Reading a binding site on a cupin domain protein, one edit at a time

What does a protein surface ask of an antibody when it offers grease, rings and charge all at once? The target here is a cupin domain-containing protein from Alphaproteobacteria, and the site is just such a mixture. It has oily or aromatic residues (F45, W46, L68, W115, V121), prolines (P38, P74, P119), acids (D43, D117, D118), and basic or polar groups (H44, H96, Q98, R124). Each neighborhood poses its own problem in size, polarity and charge.

Target sequence: MKKISVPDRLSGIDPTGPDILGQFAVSGSAMVGLVHIPAGSTDHFWERHGDGDEILYVLEGRACFTALSEDGSPTVKDAAPGDLLILARNEAHQAHIQKDLRLIFITPQEGNEAWTDDPSVTPRH

The binder is an antibody Fv, a heavy and a light variable domain, with each chain numbered straight through from its first residue.

Starting design, heavy and light chains: VH: EVQLQQSGAELVRPGASVKLSCKASGYNFLLSSVHWVKQTPVHGLEWIGAIYIAIDDTVYNQKFKGKATLTADISSTTAYMELRSLTSEDSAVYFCISYSADKRAAYWGQGTTLTVSS VL: DIVMTQSPSSLAVSAGEKVTLSCKSSQSVYSFFYGANLLAWYQQKPGLSPTLLIYWASNRYSGVPDRFTGSGSGTDFTLTITSVQAEDLAVYYCKQSYTYTTFGGGTKLEIK

Computed backbone of the complex, before any changes:
Amino acid sequence: MKKISVPDRLSGIDPTGPDILGQFAVSGSAMVGLVHIPAGSTDHFWERHGDGDEILYVLEGRACFTALSEDGSPTVKDAAPGDLLILARNEAHQAHIQKDLRLIFITPQEGNEAWTDDPSVTPRH
Amino acid sequence: EVQLQQSGAELVRPGASVKLSCKASGYNFLLSSVHWVKQTPVHGLEWIGAIYIAIDDTVYNQKFKGKATLTADISSTTAYMELRSLTSEDSAVYFCISYSADKRAAYWGQGTTLTVSS
Amino acid sequence: DIVMTQSPSSLAVSAGEKVTLSCKSSQSVYSFFYGANLLAWYQQKPGLSPTLLIYWASNRYSGVPDRFTGSGSGTDFTLTITSVQAEDLAVYYCKQSYTYTTFGGGTKLEIK
Repeated sequence: MKKISVPDRLSGIDPTGPDILGQFAVSGSAMVGLVHIPAGSTDHFWERHGDGDEILYVLEGRACFTALSEDGSPTVKDAAPGDLLILARNEAHQAHIQKDLRLIFITPQEGNEAWTDDPSVTPRH
Repeated sequence: EVQLQQSGAELVRPGASVKLSCKASGYNFLLSSVHWVKQTPVHGLEWIGAIYIAIDDTVYNQKFKGKATLTADISSTTAYMELRSLTSEDSAVYFCISYSADKRAAYWGQGTTLTVSS
Repeated sequence: DIVMTQSPSSLAVSAGEKVTLSCKSSQSVYSFFYGANLLAWYQQKPGLSPTLLIYWASNRYSGVPDRFTGSGSGTDFTLTITSVQAEDLAVYYCKQSYTYTTFGGGTKLEIK
């Protein structure tokens, strides 16, 4: 999981060329959208994206993201307005929403998996 | 096998503080949360708050802010709840509930009875 | 904060009777993330920790007898027990998980 402060990068940018924030890969199509996530509404929700990377750009609110490496080691990053996150392919992640979060997402269309740590909210097909 | 073992029953005087414990084993405690719930005959179950171990963050029900303090010790895999300025209204059974990311499951402790009496 | 209101607070019925327990939330508990109402029902038998009966308003948890039926949507939810048995003596709680956690006040069921 990578976090980039867009305001910080903008402060150093000039018209001589782009500042490349990162690279991402998606197998097939991706969705681009907007979402509003209420505080405390995803505390039990885990997901990963099998078909590519995910990009999140925080417009409003505050959250703490946890992402797991292949060995299960956690990386934790706080996210605030102006932060761009890149969640790698197959990287399991969770968000604890501290203030109602509004963000742009770019998410692989297919190959997505979700699960919970609370059976009272576990989805069934 | 997963276990949540809560500390034993407490009998305390008004105005004192008490620290209740919830000892976890059998899962990845670092990737878990521990929630605390108060139970009384009058109010039933009331959510007190939660501690998220990996991010070291706590969330409280507004009713319990200033009354309860949630902490954890990663090395002993134990969560704690301290209740301060005890009154008879704090007499209750207190449960811990842990949500385990690696087990994808929730576990309830057995409950701790707190009696606040003069 | 979401307030959960249960009714009745208690009732006593004979074995074999049908009972309906009410749970009302102060706002919708529907989550588009899960595609479901995040409303659960718990049973707590005397001296024991609560156990999960119903999730997503209407789905029975593993091992829960067919006589327990959850229903409702939005803000109004019910738990129905179609033929009450002696072992159903318990307090029943609803819980919302849409934002954080809130329990209802409980309904005590007694068997005559």

Everything said here about structure and binding is calculated; none of it has been measured.

In the starting model, heavy L31, Y52, I55 and Y99 lie against the target, while light Y34, W56, K95 and Y100 cover the neighboring surface. Each variant below is made from the working design, the best one so far.

Begin beside an acid. Heavy Y52, in CDR-H2, hydrogen-bonds to the target's D43 and packs on D43 and H96. What happens with Y52D? Computed binding goes down by a large margin, so tyrosine stays. The model gives no trustworthy placement for the new aspartate, so its contacts cannot be read. A likely reason is charge: the edit sets a second acid near D43 and gives up the aromatic ring.

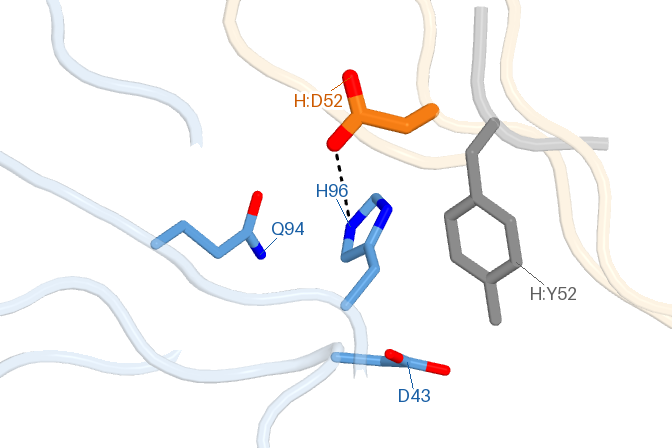
Heavy Y52D, drawn with target residues D43, Q94 and H96; the old side chain is gray, the new one orange and the target blue. In every panel, a dashed line is a polar contact in that particular model; the text counts only contacts that most of the models share.

Now a smaller change. Light Y34, in CDR-L1, packs on the target's F45, T116 and V121. Y34F removes only a hydroxyl group. Does the site notice? The variant is expected to be a weaker binder, and the working design is kept. The phenylalanine still packs on F45, but now also on S41 and T42, and contact with T116 and V121 is gone. Perhaps the polar hydroxyl helps the ring settle where it does.

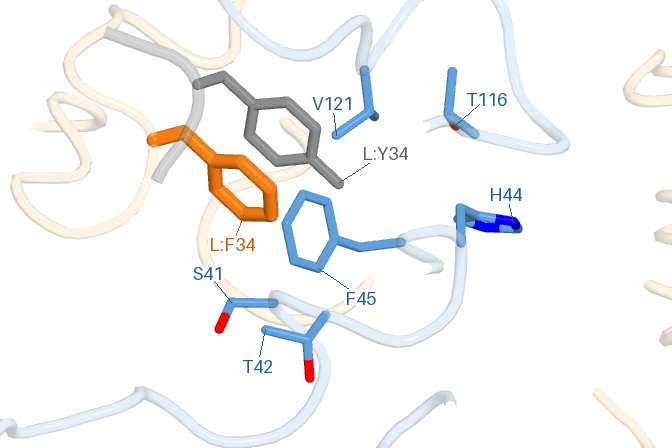
Light Y34F, drawn with target residues S41, T42, H44, F45, T116 and V121.

Light L38, also in CDR-L1, packs on the target's V121. Would you trade that oily side chain for proline, as in L38P? The calculation favors it, and L38P is carried forward. Curiously, the proline itself makes only marginal contact with V121. Around it, light Y34 gains a hydrogen bond to the backbone of S41, F33 reaches F45 and A36 reaches R124. One inference is that the rigid proline favors a helpful loop shape, though the contacts do not prove it.

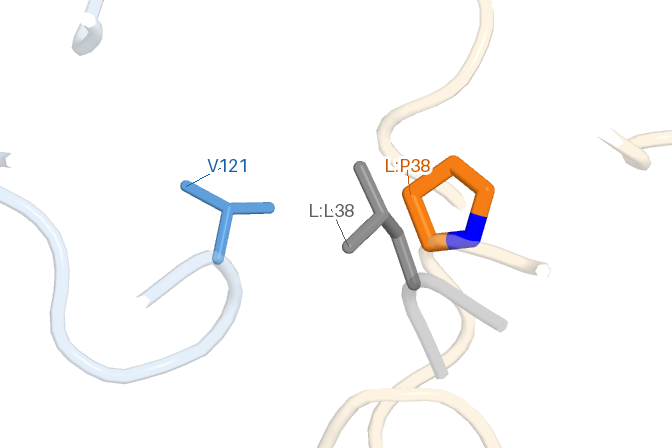
Light L38P, drawn with target residue V121.

Light Y61, in CDR-L2, packs on the target's P119. Valine is oily too, so is Y61V an even exchange? It scores below the working design, which stands. The valine has no lasting contact with the target, and although heavy A106 now touches P119, that does not make up the difference in the prediction. Size is the probable issue: valine is much smaller than tyrosine and has no ring to lay on the proline.

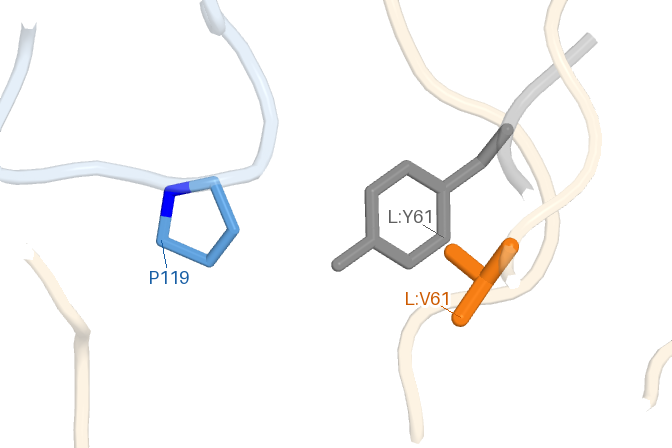
Light Y61V, drawn with target residue P119.

Next, two edits arrive together: heavy A54V in CDR-H2 and light F33I in CDR-L1. The alanine only grazes the target's V76, while the phenylalanine packs on I37, T42 and F45. Can growth in one place pay for shrinkage in another? The pair is predicted to strengthen binding, and both edits enter the working design. Heavy V54 now packs on P74 and V76, and light I33 keeps I37 alone. The added oily contact at position 54 may help, but the edits were never tested apart, so neither can claim the credit.

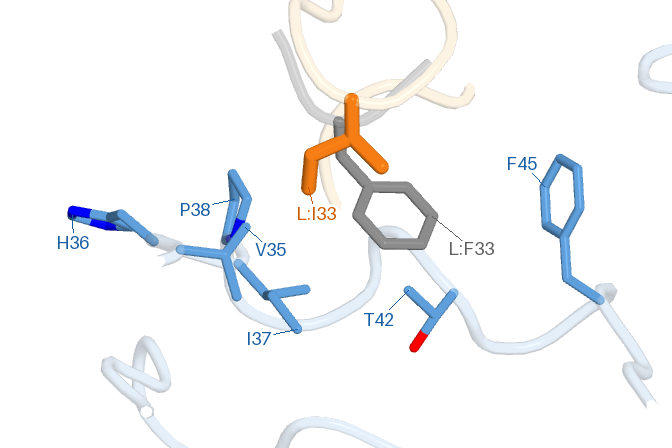
Light F33I, drawn with target residues V35, H36, I37, P38, T42 and F45.

Consider the biggest side chain in the light chain's share of the interface. W56, in CDR-L2, packs on the target's F45, V121 and R124 and hydrogen-bonds to the backbone of T122. What if it becomes a small threonine, W56T? Perhaps surprisingly, computed binding goes up, and W56T is carried forward. The threonine packs on V121 and T122, its side chain still hydrogen-bonds to the backbone of T122, and its own backbone pairs with that of S120. Light I33 moves onto T42 and F45. A small polar residue seems to suit this stretch of exposed backbone better than a bulky one.

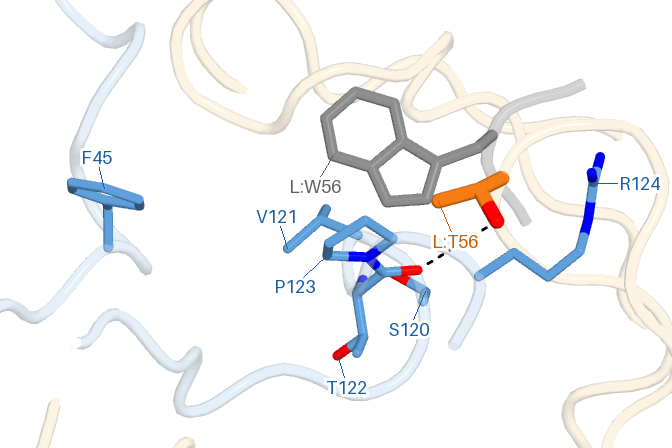
Light W56T, drawn with target residues F45, S120, V121, T122, P123 and R124.

Two positions along, light S58 sits at the edge, just grazing the target's R124. Does a long, charged side chain find something to do there, as in S58K? The score hardly moves, and serine is retained. The lysine makes no steady contact with the target. Since lysine and R124 are both positively charged, there is little reason for them to attract each other.

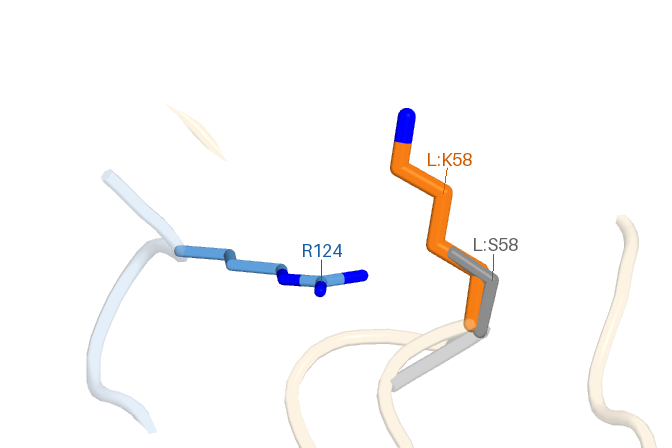
Light S58K, drawn with target residue R124.

Return to the heavy chain for another pair, I55L in CDR-H2 and Y99M in CDR-H3. I55 packs on the target's C64, V76 and H96; Y99 packs on H44, D117 and D118. Both replacements are oily and of fair size. Is that enough? The pair is disfavored by the calculation, and the working design does not change. Yet both new residues touch exactly the same target residues as before, so the contact list does not explain the drop. Loss of the aromatic ring at 99 is one possibility, but the pair cannot be separated.

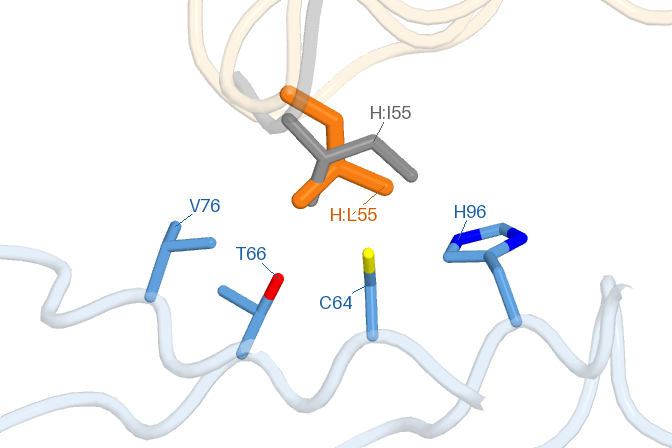
Heavy I55L, drawn with target residues C64, T66, V76 and H96.

With acids so close to heavy Y99, would arginine do better? Y99R comes together with heavy L30T, in CDR-H1, where the leucine scarcely meets the target's P74. Y99 still packs on H44, D117 and D118. The result is a much weaker predicted binder, and neither edit is kept. This happens even though R99 gains a salt bridge with D118 and a hydrogen bond to H44. T30 has no steady contact, and light Y34 loses its hydrogen bond to the backbone of H44. A new salt bridge evidently need not repay what is disturbed elsewhere, though the blame cannot be divided between the two edits.

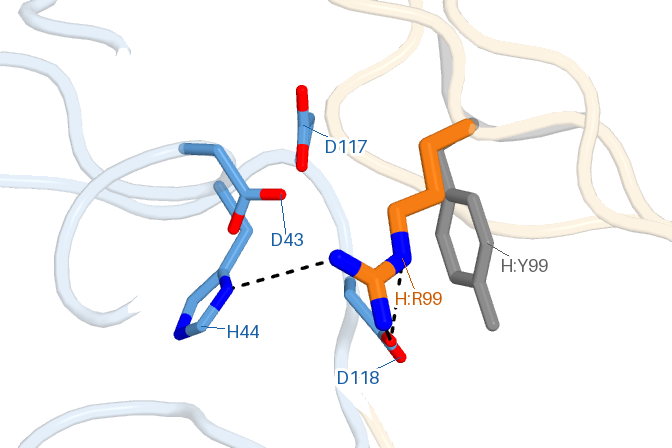
Heavy Y99R, drawn with target residues D43, H44, D117 and D118.

Light Y34 deserves another look, because in the working design it packs on the target's H44, F45, T116 and V121 and hydrogen-bonds to the backbone of H44. Try Y34L, joined by heavy R104H in CDR-H3, where the arginine packs on W115. Can leucine hold this spot? The double variant scores below the working design, which remains. H104 still packs on W115. L34 keeps F45 and V121 but loses the contacts with H44 and T116, and it has no side-chain group for hydrogen bonding. That loss may matter, with the caveat that two edits were made.

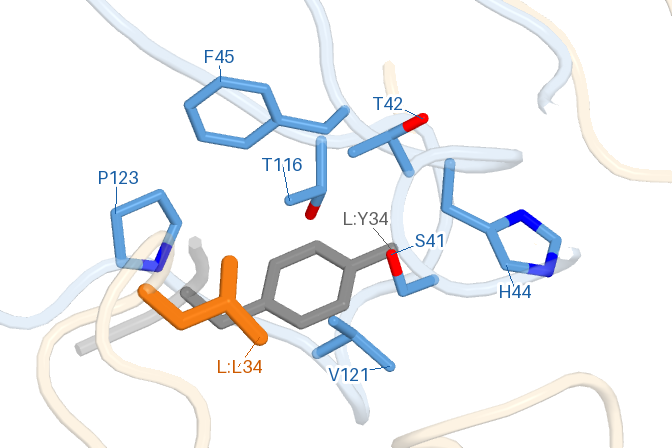
Light Y34L, drawn with target residues S41, T42, H44, F45, T116, V121 and P123.

What of a residue that binds partly through its own backbone? Light Y100, in CDR-L3, packs on the target's A39 and G40 and shares a backbone-to-backbone hydrogen bond with G40. The edit is Y100P. The calculation marks it down, and tyrosine stays. The proline has no steady contact with the target; light T99 picks up a backbone hydrogen bond with G40, but heavy D57 loses its bond to Q98. Proline has no backbone NH to offer and lacks tyrosine's ring, and either shortfall could contribute.

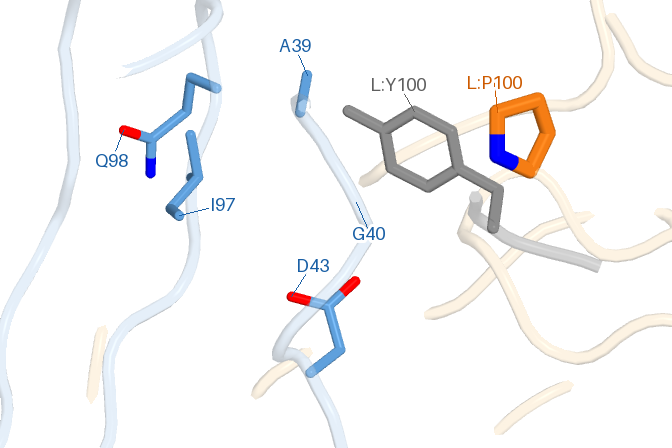
Light Y100P, drawn with target residues A39, G40, D43, I97 and Q98.

Back to heavy Y52, which still hydrogen-bonds to the target's D43 and packs on D43 and H96. If aspartate is a poor fit there, how about histidine, Y52H? Predicted binding is essentially level, so the working design is left alone. H52 keeps the packing on both residues without the hydrogen bond to D43. It seems that a ring without a negative charge can serve here, and that this one hydrogen bond is not decisive in the model.

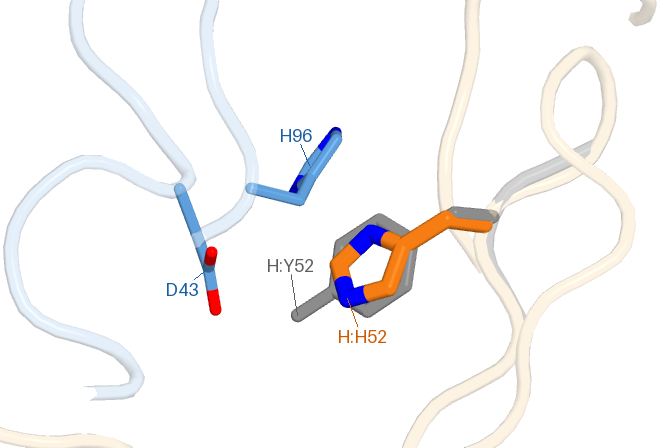
Heavy Y52H, drawn with target residues D43 and H96.

Light Y98, in CDR-L3, is a large residue with only glancing contact with the target's P38, G40 and S41. How much is lost by cutting it down to serine, Y98S? Almost nothing, by the calculation, and the tyrosine is retained. The serine still brushes G40 and S41. A side chain that was contributing little contact can probably be trimmed at little cost.

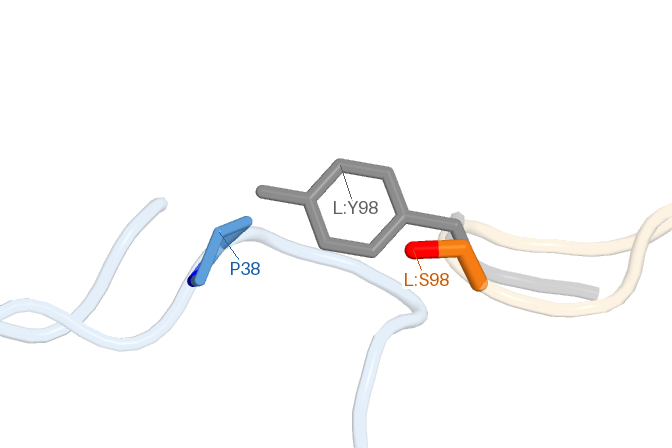
Light Y98S, drawn with target residue P38.

One more question for light Y34, with its packing on the target's H44, F45, T116 and V121 and its hydrogen bond to the backbone of H44. Could a long side chain with a charge at its tip, Y34K, do the same work? It is predicted to weaken binding, and the tyrosine keeps its place. K34 makes a hydrogen bond to the backbone of S41, but all the old packing disappears. Lysine can offer polarity, but not an aromatic face for this partly oily pocket.

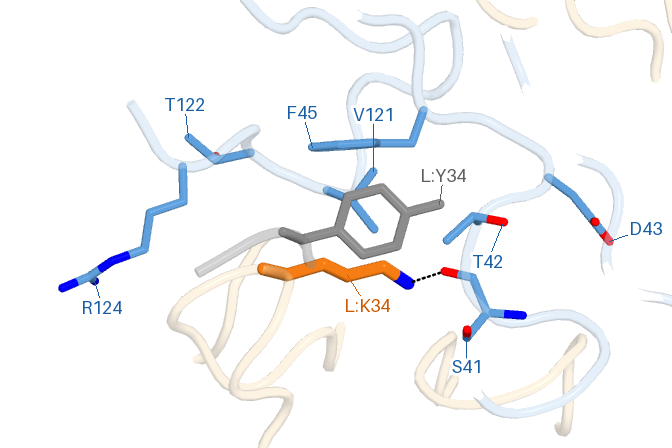
Light Y34K, drawn with target residues S41, T42, D43, F45, V121, T122 and R124.

Light K95, in CDR-L3, forms a salt bridge with the target's D118 and a hydrogen bond to S120. Glutamine is polar and nearly as long, so does K95Q keep enough? The modelled binding falls, and lysine remains. Q95 only skims S120, and the link to D118 is gone. The simplest reading is that a positive charge opposite an acid is worth having here.

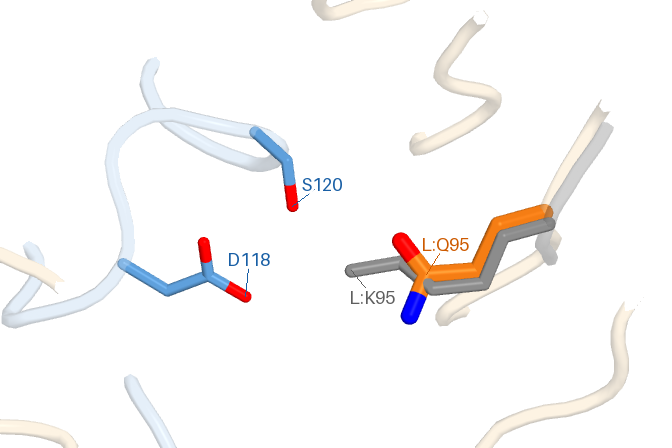
Light K95Q, drawn with target residues D118 and S120.

If positive charge helps near D118, should negative charge hurt? Light S97, in CDR-L3, lightly touches the target's S120 and V121, and S97D tests the idea. The outcome is a near tie, and serine stays. D97 does sit close to D118, like charge near like charge, but it also packs on V121. That contact may offset some repulsion; the model does not settle it.

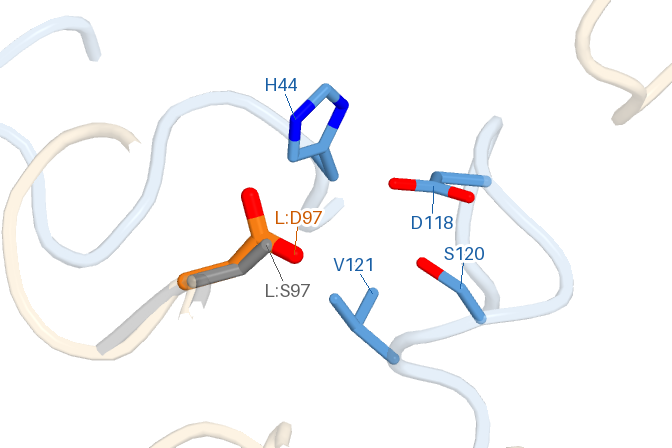
Light S97D, drawn with target residues H44, D118, S120 and V121.

Last, heavy A101, in CDR-H3, is a small residue packing on the target's W46. Surely a tyrosine, A101Y, could reach more? It does, touching W46, L68 and W115, yet the calculation sees no real difference, and alanine is kept. Elsewhere, light T56 loses its side-chain hydrogen bond to the backbone of T122, which may cancel some of the gain. More contact is not automatically stronger predicted binding.

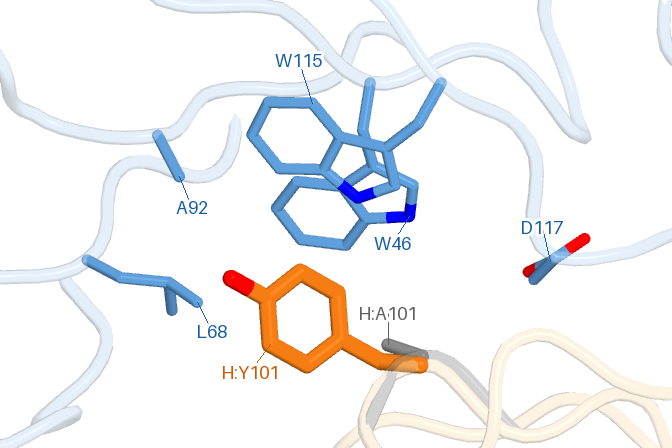
Heavy A101Y, drawn with target residues W46, L68, A92, W115 and D117.

So the final design is the starting one with light L38P, heavy A54V, light F33I and light W56T, and it is predicted to bind far more strongly than the start.

Final design, heavy and light chains: VH: EVQLQQSGAELVRPGASVKLSCKASGYNFLLSSVHWVKQTPVHGLEWIGAIYIVIDDTVYNQKFKGKATLTADISSTTAYMELRSLTSEDSAVYFCISYSADKRAAYWGQGTTLTVSS VL: DIVMTQSPSSLAVSAGEKVTLSCKSSQSVYSFIYGANPLAWYQQKPGLSPTLLIYTASNRYSGVPDRFTGSGSGTDFTLTITSVQAEDLAVYYCKQSYTYTTFGGGTKLEIK

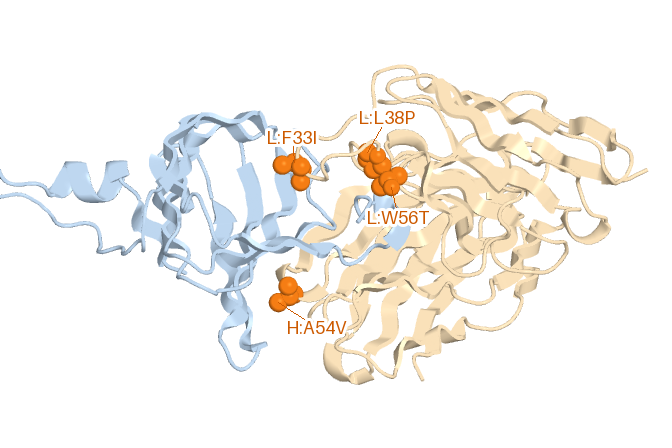
The whole final complex, with the target pale blue, the binder pale orange, and the side chains that differ from the start shown as orange spheres.

What, then, does this target want from a binder? The predictions favor a tyrosine at light 34, where phenylalanine and lysine each fall short on their own and leucine does so in company: the spot appears to reward a ring and a polar group together. They favor a positive charge at light 95, facing D118, and tyrosines at light 61 and 100, against P119 and the A39–G40 stretch. At light 56 they prefer a compact polar threonine to tryptophan, and at light 38 proline to leucine, though the reason there is less clear.

On the heavy chain, position 52 appears to want a ring and to reject an acid beside D43. Tyrosine at 99 looks worth keeping near H44, D117 and D118, but both of its replacements were tried alongside other edits, so that advice is tentative. The same doubt covers valine at heavy 54 with isoleucine at light 33, which are favored only as a pair. Light 58, 97 and 98 and heavy 101 tolerated the single changes tried, which makes them reasonable places to vary for other purposes.

What should be avoided? Acids next to D43, small side chains where a tyrosine covers a proline, and the assumption that one new salt bridge or a few extra contacts will pay for a disturbed neighborhood.